Researcher: The target is a putative DUF1566 domain protein from Campylobacter, with this sequence: MNKYLIAIALLFVSANSEALKAVCHRDDDKRVVICEEDKLGRLMWQDNTTYKYEWNDSRRYCEKLGLAGYSDWRLPTRFELLSITDDDRYNPAINEAFKNVESGKYWTSEKSVISRNCIWNVNFIDGSYGDFERSSDRHFIRCVRNY

The starting design is a 94-residue minibinder: MKLEELPEEERKRVERRRENRRGDLELMLLGLDPSVSFASDPDGGSILLSWPSEEKEKIEKAKELLRERGFDFKAEKKEIDGLPVVTLLVWKKE

Modelled complex:
Amino acid sequence: MNKYLIAIALLFVSANSEALKAVCHRDDDKRVVICEEDKLGRLMWQDNTTYKYEWNDSRRYCEKLGLAGYSDWRLPTRFELLSITDDDRYNPAINEAFKNVESGKYWTSEKSVISRNCIWNVNFIDGSYGDFERSSDRHFIRCVRNY
Amino acid sequence: MKLEELPEEERKRVERRRENRRGDLELMLLGLDPSVSFASDPDGGSILLSWPSEEKEKIEKAKELLRERGFDFKAEKKEIDGLPVVTLLVWKKE
Repeated sequence: MNKYLIAIALLFVSANSEALKAVCHRDDDKRVVICEEDKLGRLMWQDNTTYKYEWNDSRRYCEKLGLAGYSDWRLPTRFELLSITDDDRYNPAINEAFKNVESGKYWTSEKSVISRNCIWNVNFIDGSYGDFERSSDRHFIRCVRNY
Repeated sequence: MKLEELPEEERKRVERRRENRRGDLELMLLGLDPSVSFASDPDGGSILLSWPSEEKEKIEKAKELLRERGFDFKAEKKEIDGLPVVTLLVWKKE
């Protein structure tokens, strides 16, 4: 039996409950934010405006985004979005380097396993998250790329 | 805004909700991967965690971990989009 030491992992995660928080700096000229977190590495985030689309249009928007001269933008994973939340803030609960923020739900690239038409999101009112937002609803976009 | 700038009652509600969420983040990081939504109890911060019913080992391990961390839960079997699921309604004990 391949048994992971879940109890040890839980103690490790509990001792590092604030892990997965990025350190960020904004490039005002390019209107992007550059963040680094140990497990996620270095990421570049869109911060030039806010848009709200249904999920498929949001994916296509990131795929076509040319911000700062790059063409490899994408929707973030839930862990990537969670890394830019800020538990010392509320409404919005986002890293202070970001200037163009709506206090609402932002799409991830990750589909729900439970519901075929629902997608994971992060709500920057308070940093909450879930996977029961229908792909046909309109939510905010923040594209990301590996940097 | 900084959290400390909220009126005390509002700040305590936000902090309670975030404390309840720390449990489900740990489950996700351990690969138990529940689906997550919030109950219609916004002031209490209760969370709904769901898995396909066939994920029996994940569900039982999740229950064990929640009890160890001081959470209560109530389990319910239901169907979401034709898929049998187990949903745990979870809240922090006292």

Where does it sit?

Modeller: It covers the target's strand from Gly127 to Gly130, a helix carrying Arg78 and Phe79, and loops around Tyr90 and Ile114. All structures and binding effects here are computed, not measured, and may be mistaken.

Researcher: Each round alters the parent sequence, meaning the best binder so far. What does Ser35→Val/Val36→Lys do?

Modeller: Predicted binding is far weaker. In the parent sequence, these first-strand residues both hydrogen-bond to target Asp131, and Val36 rests against target Trp120 and Tyr129. A charge may be unwelcome among those rings, but the variant cannot be placed reliably.

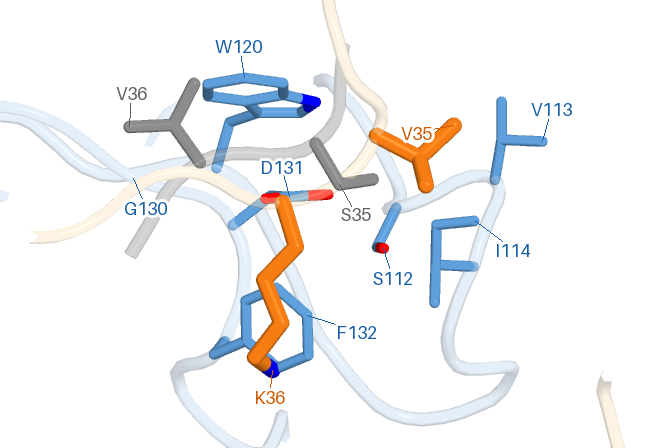
Ser35→Val/Val36→Lys overlaid on the earlier pose near target Trp120 and Asp131, with old side chains gray, new ones orange and target residues blue. Each close-up shows one of several predicted models, with close polar atoms joined by dashes; the text follows the consensus of the predictions, so the two can differ.

Researcher: And Arg18→Tyr/Asp81→Glu?

Modeller: Predicted binding improves, and this becomes the parent sequence. On the binder's first helix, Tyr18 gives up arginine's salt bridge to target Asp87 but lies against Asp87 and Asp126. Loop residue Glu81 trades a hydrogen bond with target Ser115 for a salt bridge to Arg116, plausibly through its longer reach. Either substitution could be responsible.

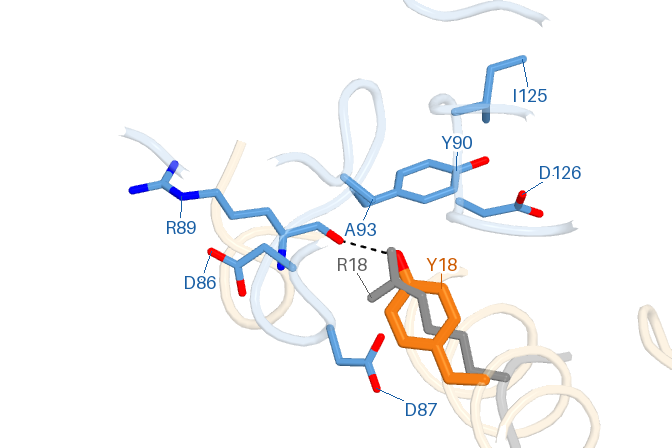
Arg18→Tyr beside target Asp87, Arg89 and Asp126.

Researcher: What about Arg21→Tyr/Leu30→Lys?

Modeller: It is far inferior by the score, with no dependable pose. Tyrosine cannot keep the salt bridge from helical Arg21 to target Asp87, while Leu30 has no steady contact to lose. The cause remains uncertain.

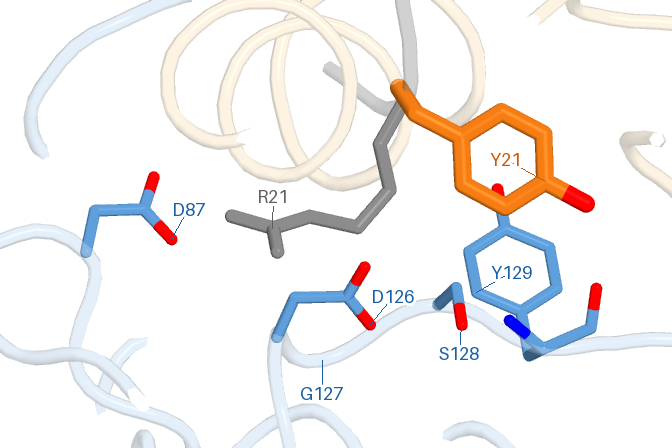
Arg21→Tyr overlaid on the earlier pose near target Asp87, Asp126 and Tyr129.

Researcher: How does Ser50→Ala/Trp51→Lys fare, in the second strand?

Modeller: Predicted binding is reduced. Both original residues only graze target Ile114, and neither replacement holds a contact. The binder shifts, and its Ser35 loses target Ile114, Asp131 and Phe132. Perhaps the tryptophan supports the binder's own fold.

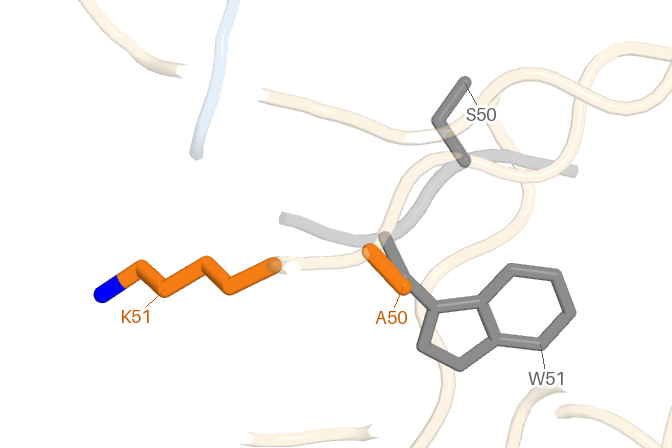
Ser50→Ala/Trp51→Lys with the old binder overlaid on the new pose, and no target residue near enough to draw.

Researcher: And Asp33→Lys/Ser35→Phe?

Modeller: The predicted effect is strongly negative. Loop residue Asp33 pairs with target Arg78, where lysine puts a like charge. Phe35 keeps target Ile114 but loses serine's hydrogen bond to Asp131. The pose moves, and binder Val36 leaves target Trp120 and Tyr129. Repulsion and bulk may both contribute.

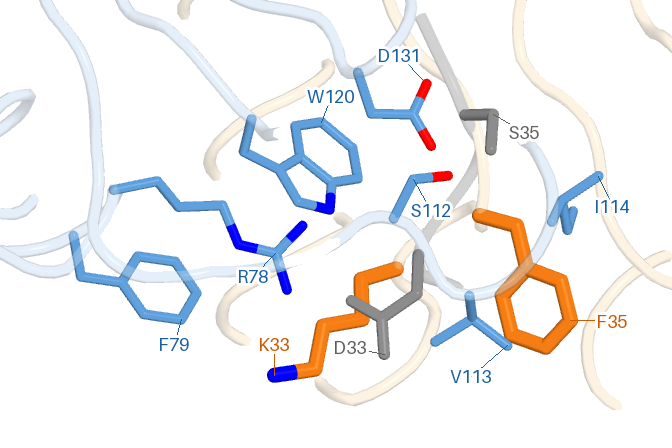
Asp33→Lys/Ser35→Phe near target Arg78, Ile114 and Asp131.

Researcher: What comes of Leu6→Tyr/Asp24→Ala?

Modeller: Predicted binding is much stronger, so both join the parent sequence. Loop residue Tyr6 keeps leucine's contact with target Tyr90 and adds a hydrogen bond to its backbone. Helical Ala24 loses aspartate's hydrogen bond to target Tyr129 but still touches that residue, possibly avoiding the cost of burying a charge. The credit cannot be divided.

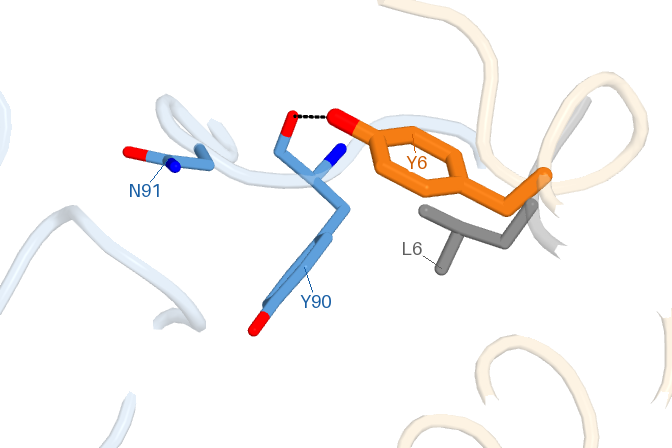
Leu6→Tyr beside target Tyr90 and Asn91.

Researcher: And Tyr6→Ser/Arg21→Phe?

Modeller: This is inferior by the score. Ser6, probably too short, loses target Tyr90, and binder Met1 and Leu3 lose their backbone hydrogen bonds to that loop. Phe21 stays against target Ser128 and Tyr129 but lacks arginine's polar links to Asp87 and Asp126.

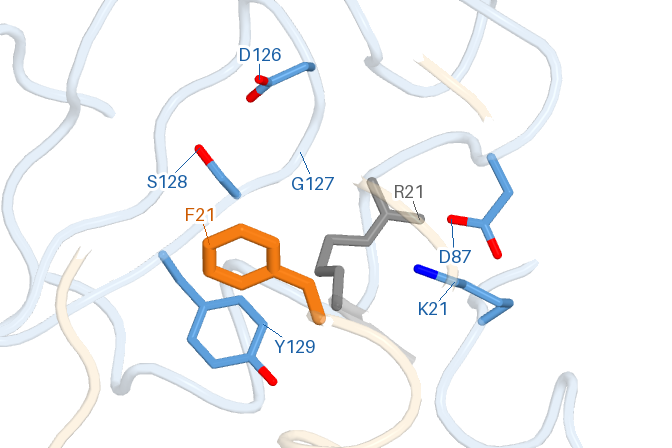
Arg21→Phe near target Asp87, Ser128 and Tyr129.

Researcher: What does Lys2→Ala/Leu25→Trp give?

Modeller: Weaker predicted binding. Position 2 hardly meets the target either way. Helical Leu25 sits against target Leu20 and Phe79, and tryptophan adds Ala19 and Leu82, while binder Arg21 loses target Ser128. The large ring may unsettle the helix despite touching more.

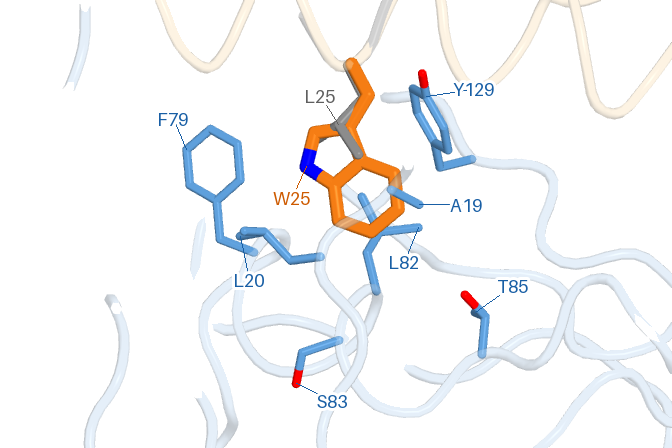
Leu25→Trp among target Ala19, Leu20, Phe79 and Leu82.

Researcher: And Tyr18→Arg/Glu81→Asp, restoring the starting residues?

Modeller: Predicted binding is greatly reduced. Arg18 regains its salt bridge to target Asp87, while Asp81 touches target Arg116 but loses Ser115. Hydrogen bonds also appear elsewhere, so the contacts explain the drop poorly. Exposed polar bonds compete with water and may be worth little.

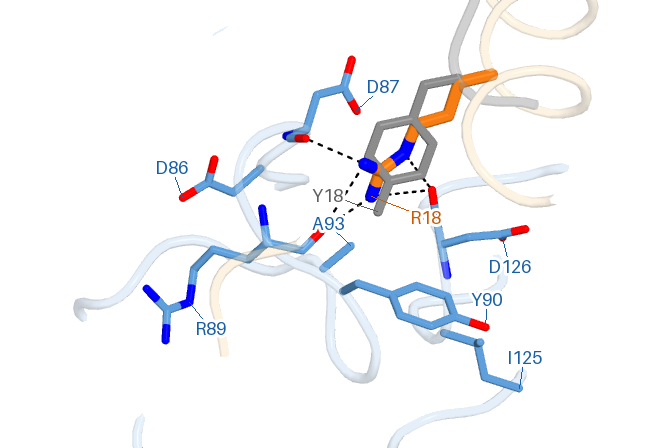
Tyr18→Arg beside target Asp87, Arg89 and Asp126.

Researcher: How about Leu3→Tyr/Glu81→Asp?

Modeller: By the score, it is far inferior. In the binder's opening loop, Tyr3 keeps the backbone hydrogen bond to target Asp88 but leans on that residue instead of Arg89 and Tyr90. Asp81 again loses target Ser115. Either loss could matter.

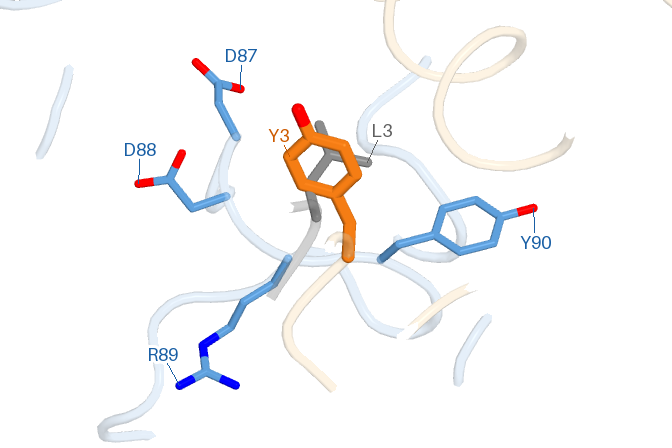
Leu3→Tyr near target Asp88, Arg89 and Tyr90.

Researcher: And Val14→Trp/Val36→Leu?

Modeller: Predicted binding is much weaker. Helical Trp14 reaches target Asp87 as well as Tyr90, and Leu36 adds target Gly130 to valine's contacts. However, binder Tyr6 and Tyr18 lose their hydrogen bonds to the target backbone, suggesting that added bulk displaces useful neighbours.

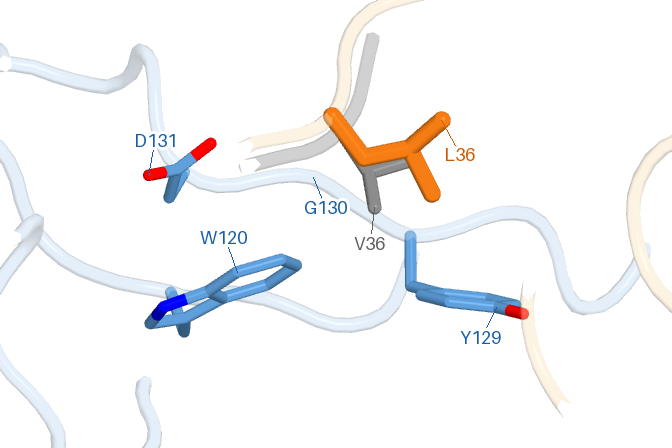
Val36→Leu beside target Trp120, Tyr129 and Gly130.

Researcher: What happens with Leu3→Tyr/Leu30→Val?

Modeller: There is a large negative predicted effect. Here Tyr3 touches target Tyr90 but loses Arg89 and the backbone bond to Asp88, and binder Tyr6 loses its hydrogen bond. Neither residue at position 30 holds a contact, which casts suspicion on Tyr3 without isolating it.

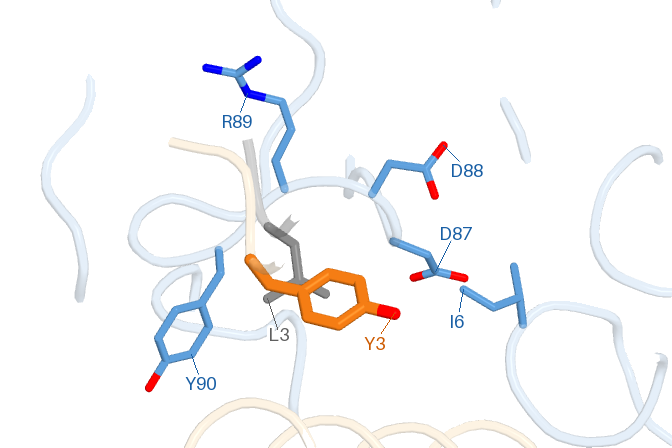
Leu3→Tyr with target Ile6, Asp88 and Tyr90.

Researcher: And Leu3→Arg/Pro34→Ile?

Modeller: Predicted binding is sharply reduced. Arg3 gains a salt bridge to target Asp88 but gives up leucine's packing against Arg89 and Tyr90. Position 34 only brushes the target before and after, though removing proline could loosen its loop.

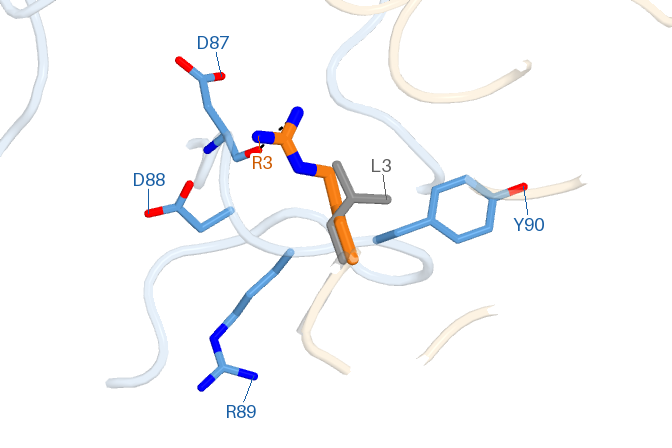
Leu3→Arg near target Asp87, Asp88 and Tyr90.

Researcher: What about Leu3→Glu/Ala24→Tyr?

Modeller: It is far inferior by the score, and no trustworthy placement emerges. Judging from the parent sequence, glutamate might repel target Asp88, and tyrosine might crowd the spot where alanine meets target Tyr129.

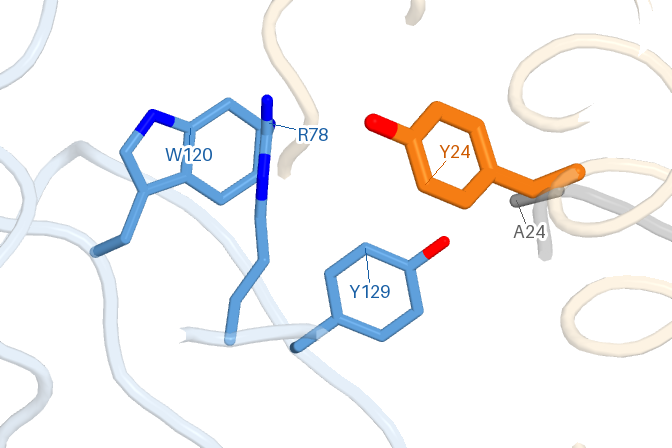
Ala24→Tyr near target Arg78, Trp120 and Tyr129.

Researcher: And Asp33→Tyr/Arg69→Leu?

Modeller: The predicted effect is negative. Tyr33 merely skims target Arg78, so the salt bridge goes. On the second helix, Leu69 meets target Leu10, where arginine had no stable contact, but that apparently does not compensate.

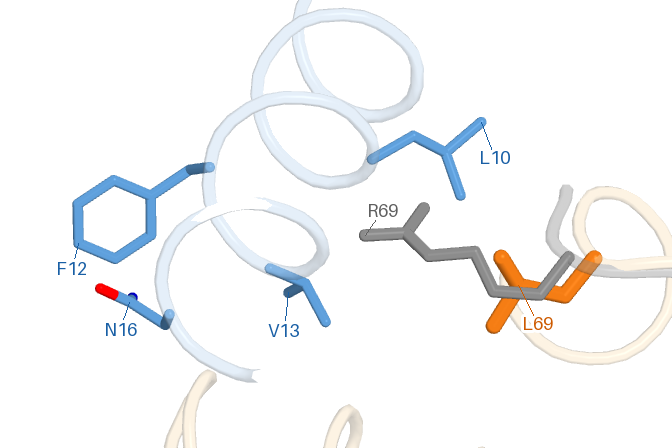
Arg69→Leu beside target Leu10, Phe12 and Val13.

Researcher: How does Tyr18→Asp/Ala24→Asp do?

Modeller: Predicted binding is far weaker, and the pose is too uncertain to read. Asp18 would replace a ring with a negative charge beside target Asp87 and Asp126, so repulsion is plausible. Asp24 would also return a charge beside target Tyr129.

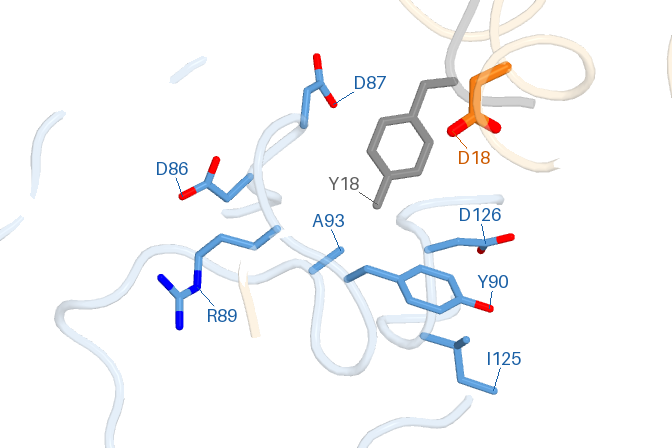
Tyr18→Asp near target Asp87, Arg89 and Asp126.

Researcher: And Arg21→Tyr/Leu30→Lys on the current parent sequence?

Modeller: It is superior by the score and is carried forward. Tyr21 loses the salt bridge to target Asp87, but lies against Asp126, hydrogen-bonds to it, and removes a positive charge near target Lys21. Binder Arg17 gains a hydrogen bond to target Tyr90, while Lys30 makes no lasting contact. This same pair fares badly without Tyr6 and Ala24, so its predicted effect depends on the surrounding sequence.

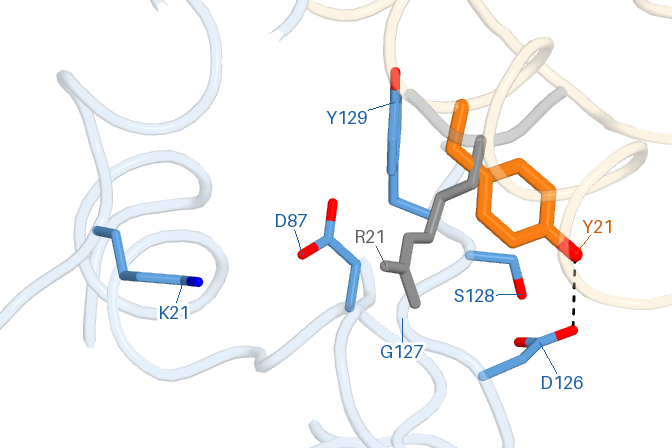
Arg21→Tyr among target Lys21, Asp87, Asp126 and Ser128.

Researcher: What does Tyr21→Lys/Ile80→Val do?

Modeller: Predicted binding is essentially unchanged, and the parent sequence stays. Binder Lys21 restores the salt bridge to target Asp87, while binder Arg17 loses its bond to target Tyr90. In the third strand, Val80 keeps target Ile114 and adds Ser115. Gains and losses may cancel.

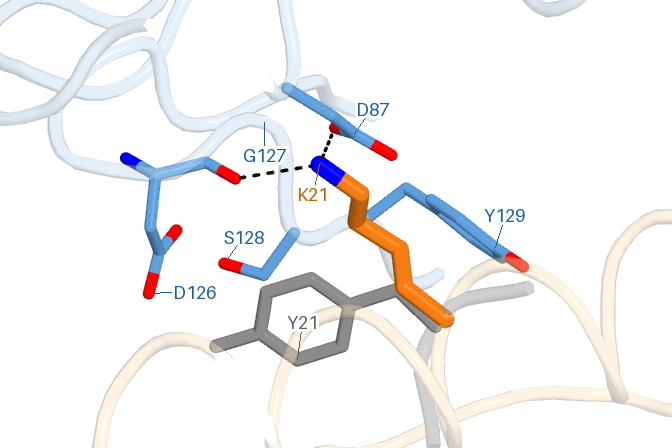
Tyr21→Lys near target Asp87, Asp126 and Tyr129.

Researcher: Which design is best overall?

Modeller: The one carrying Leu6→Tyr/Arg18→Tyr/Arg21→Tyr/Asp24→Ala/Leu30→Lys/Asp81→Glu. Its predicted binding is much stronger than the starting design's, and its interface is modelled with confidence.

Its sequence is: MKLEEYPEEERKRVERRYENYRGALELMLKGLDPSVSFASDPDGGSILLSWPSEEKEKIEKAKELLRERGFDFKAEKKEIEGLPVVTLLVWKKE

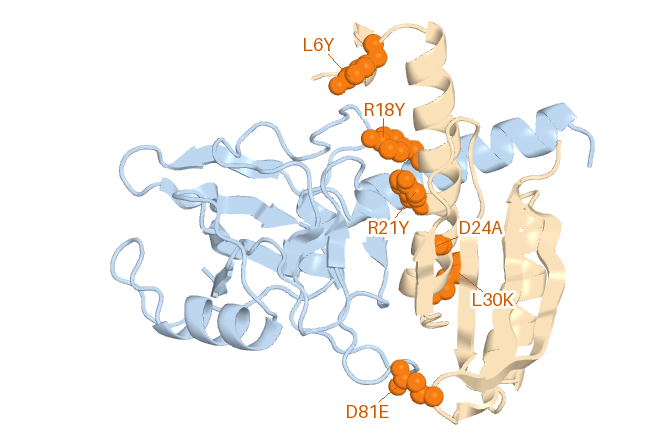
The whole final complex, with the target pale blue, the binder pale orange and side chains that differ from the start as orange spheres.

Researcher: What does this target want from a binder?

Modeller: The substitutions come in pairs, so individual preferences are inferences. Around the target's Asp87 to Tyr90 loop, the predictions favor leucine at binder position 3 and tyrosines at 6 and 18, which combine packing with hydrogen bonds to the target backbone. Along the target's central strand, they favor a small alanine at 24 and a side chain at 21 that both packs and hydrogen-bonds, such as tyrosine or lysine once Tyr6 and Ala24 are present.

They also favor keeping binder Leu25 and Val36 as moderately sized hydrophobic residues against the target's aromatic surface, with Ser35 bonding to target Asp131. Acids suit binder positions 33 and 81, facing target Arg78 and Arg116.

The predictions argue against lysine at 33 or aspartate at 18, which face like charges, and against extra bulk at 3, 14, 24, 25, 35 or 36. They also discourage trading established packing for a new salt bridge, or assuming that a residue with little target contact, such as binder Trp51, is free to change.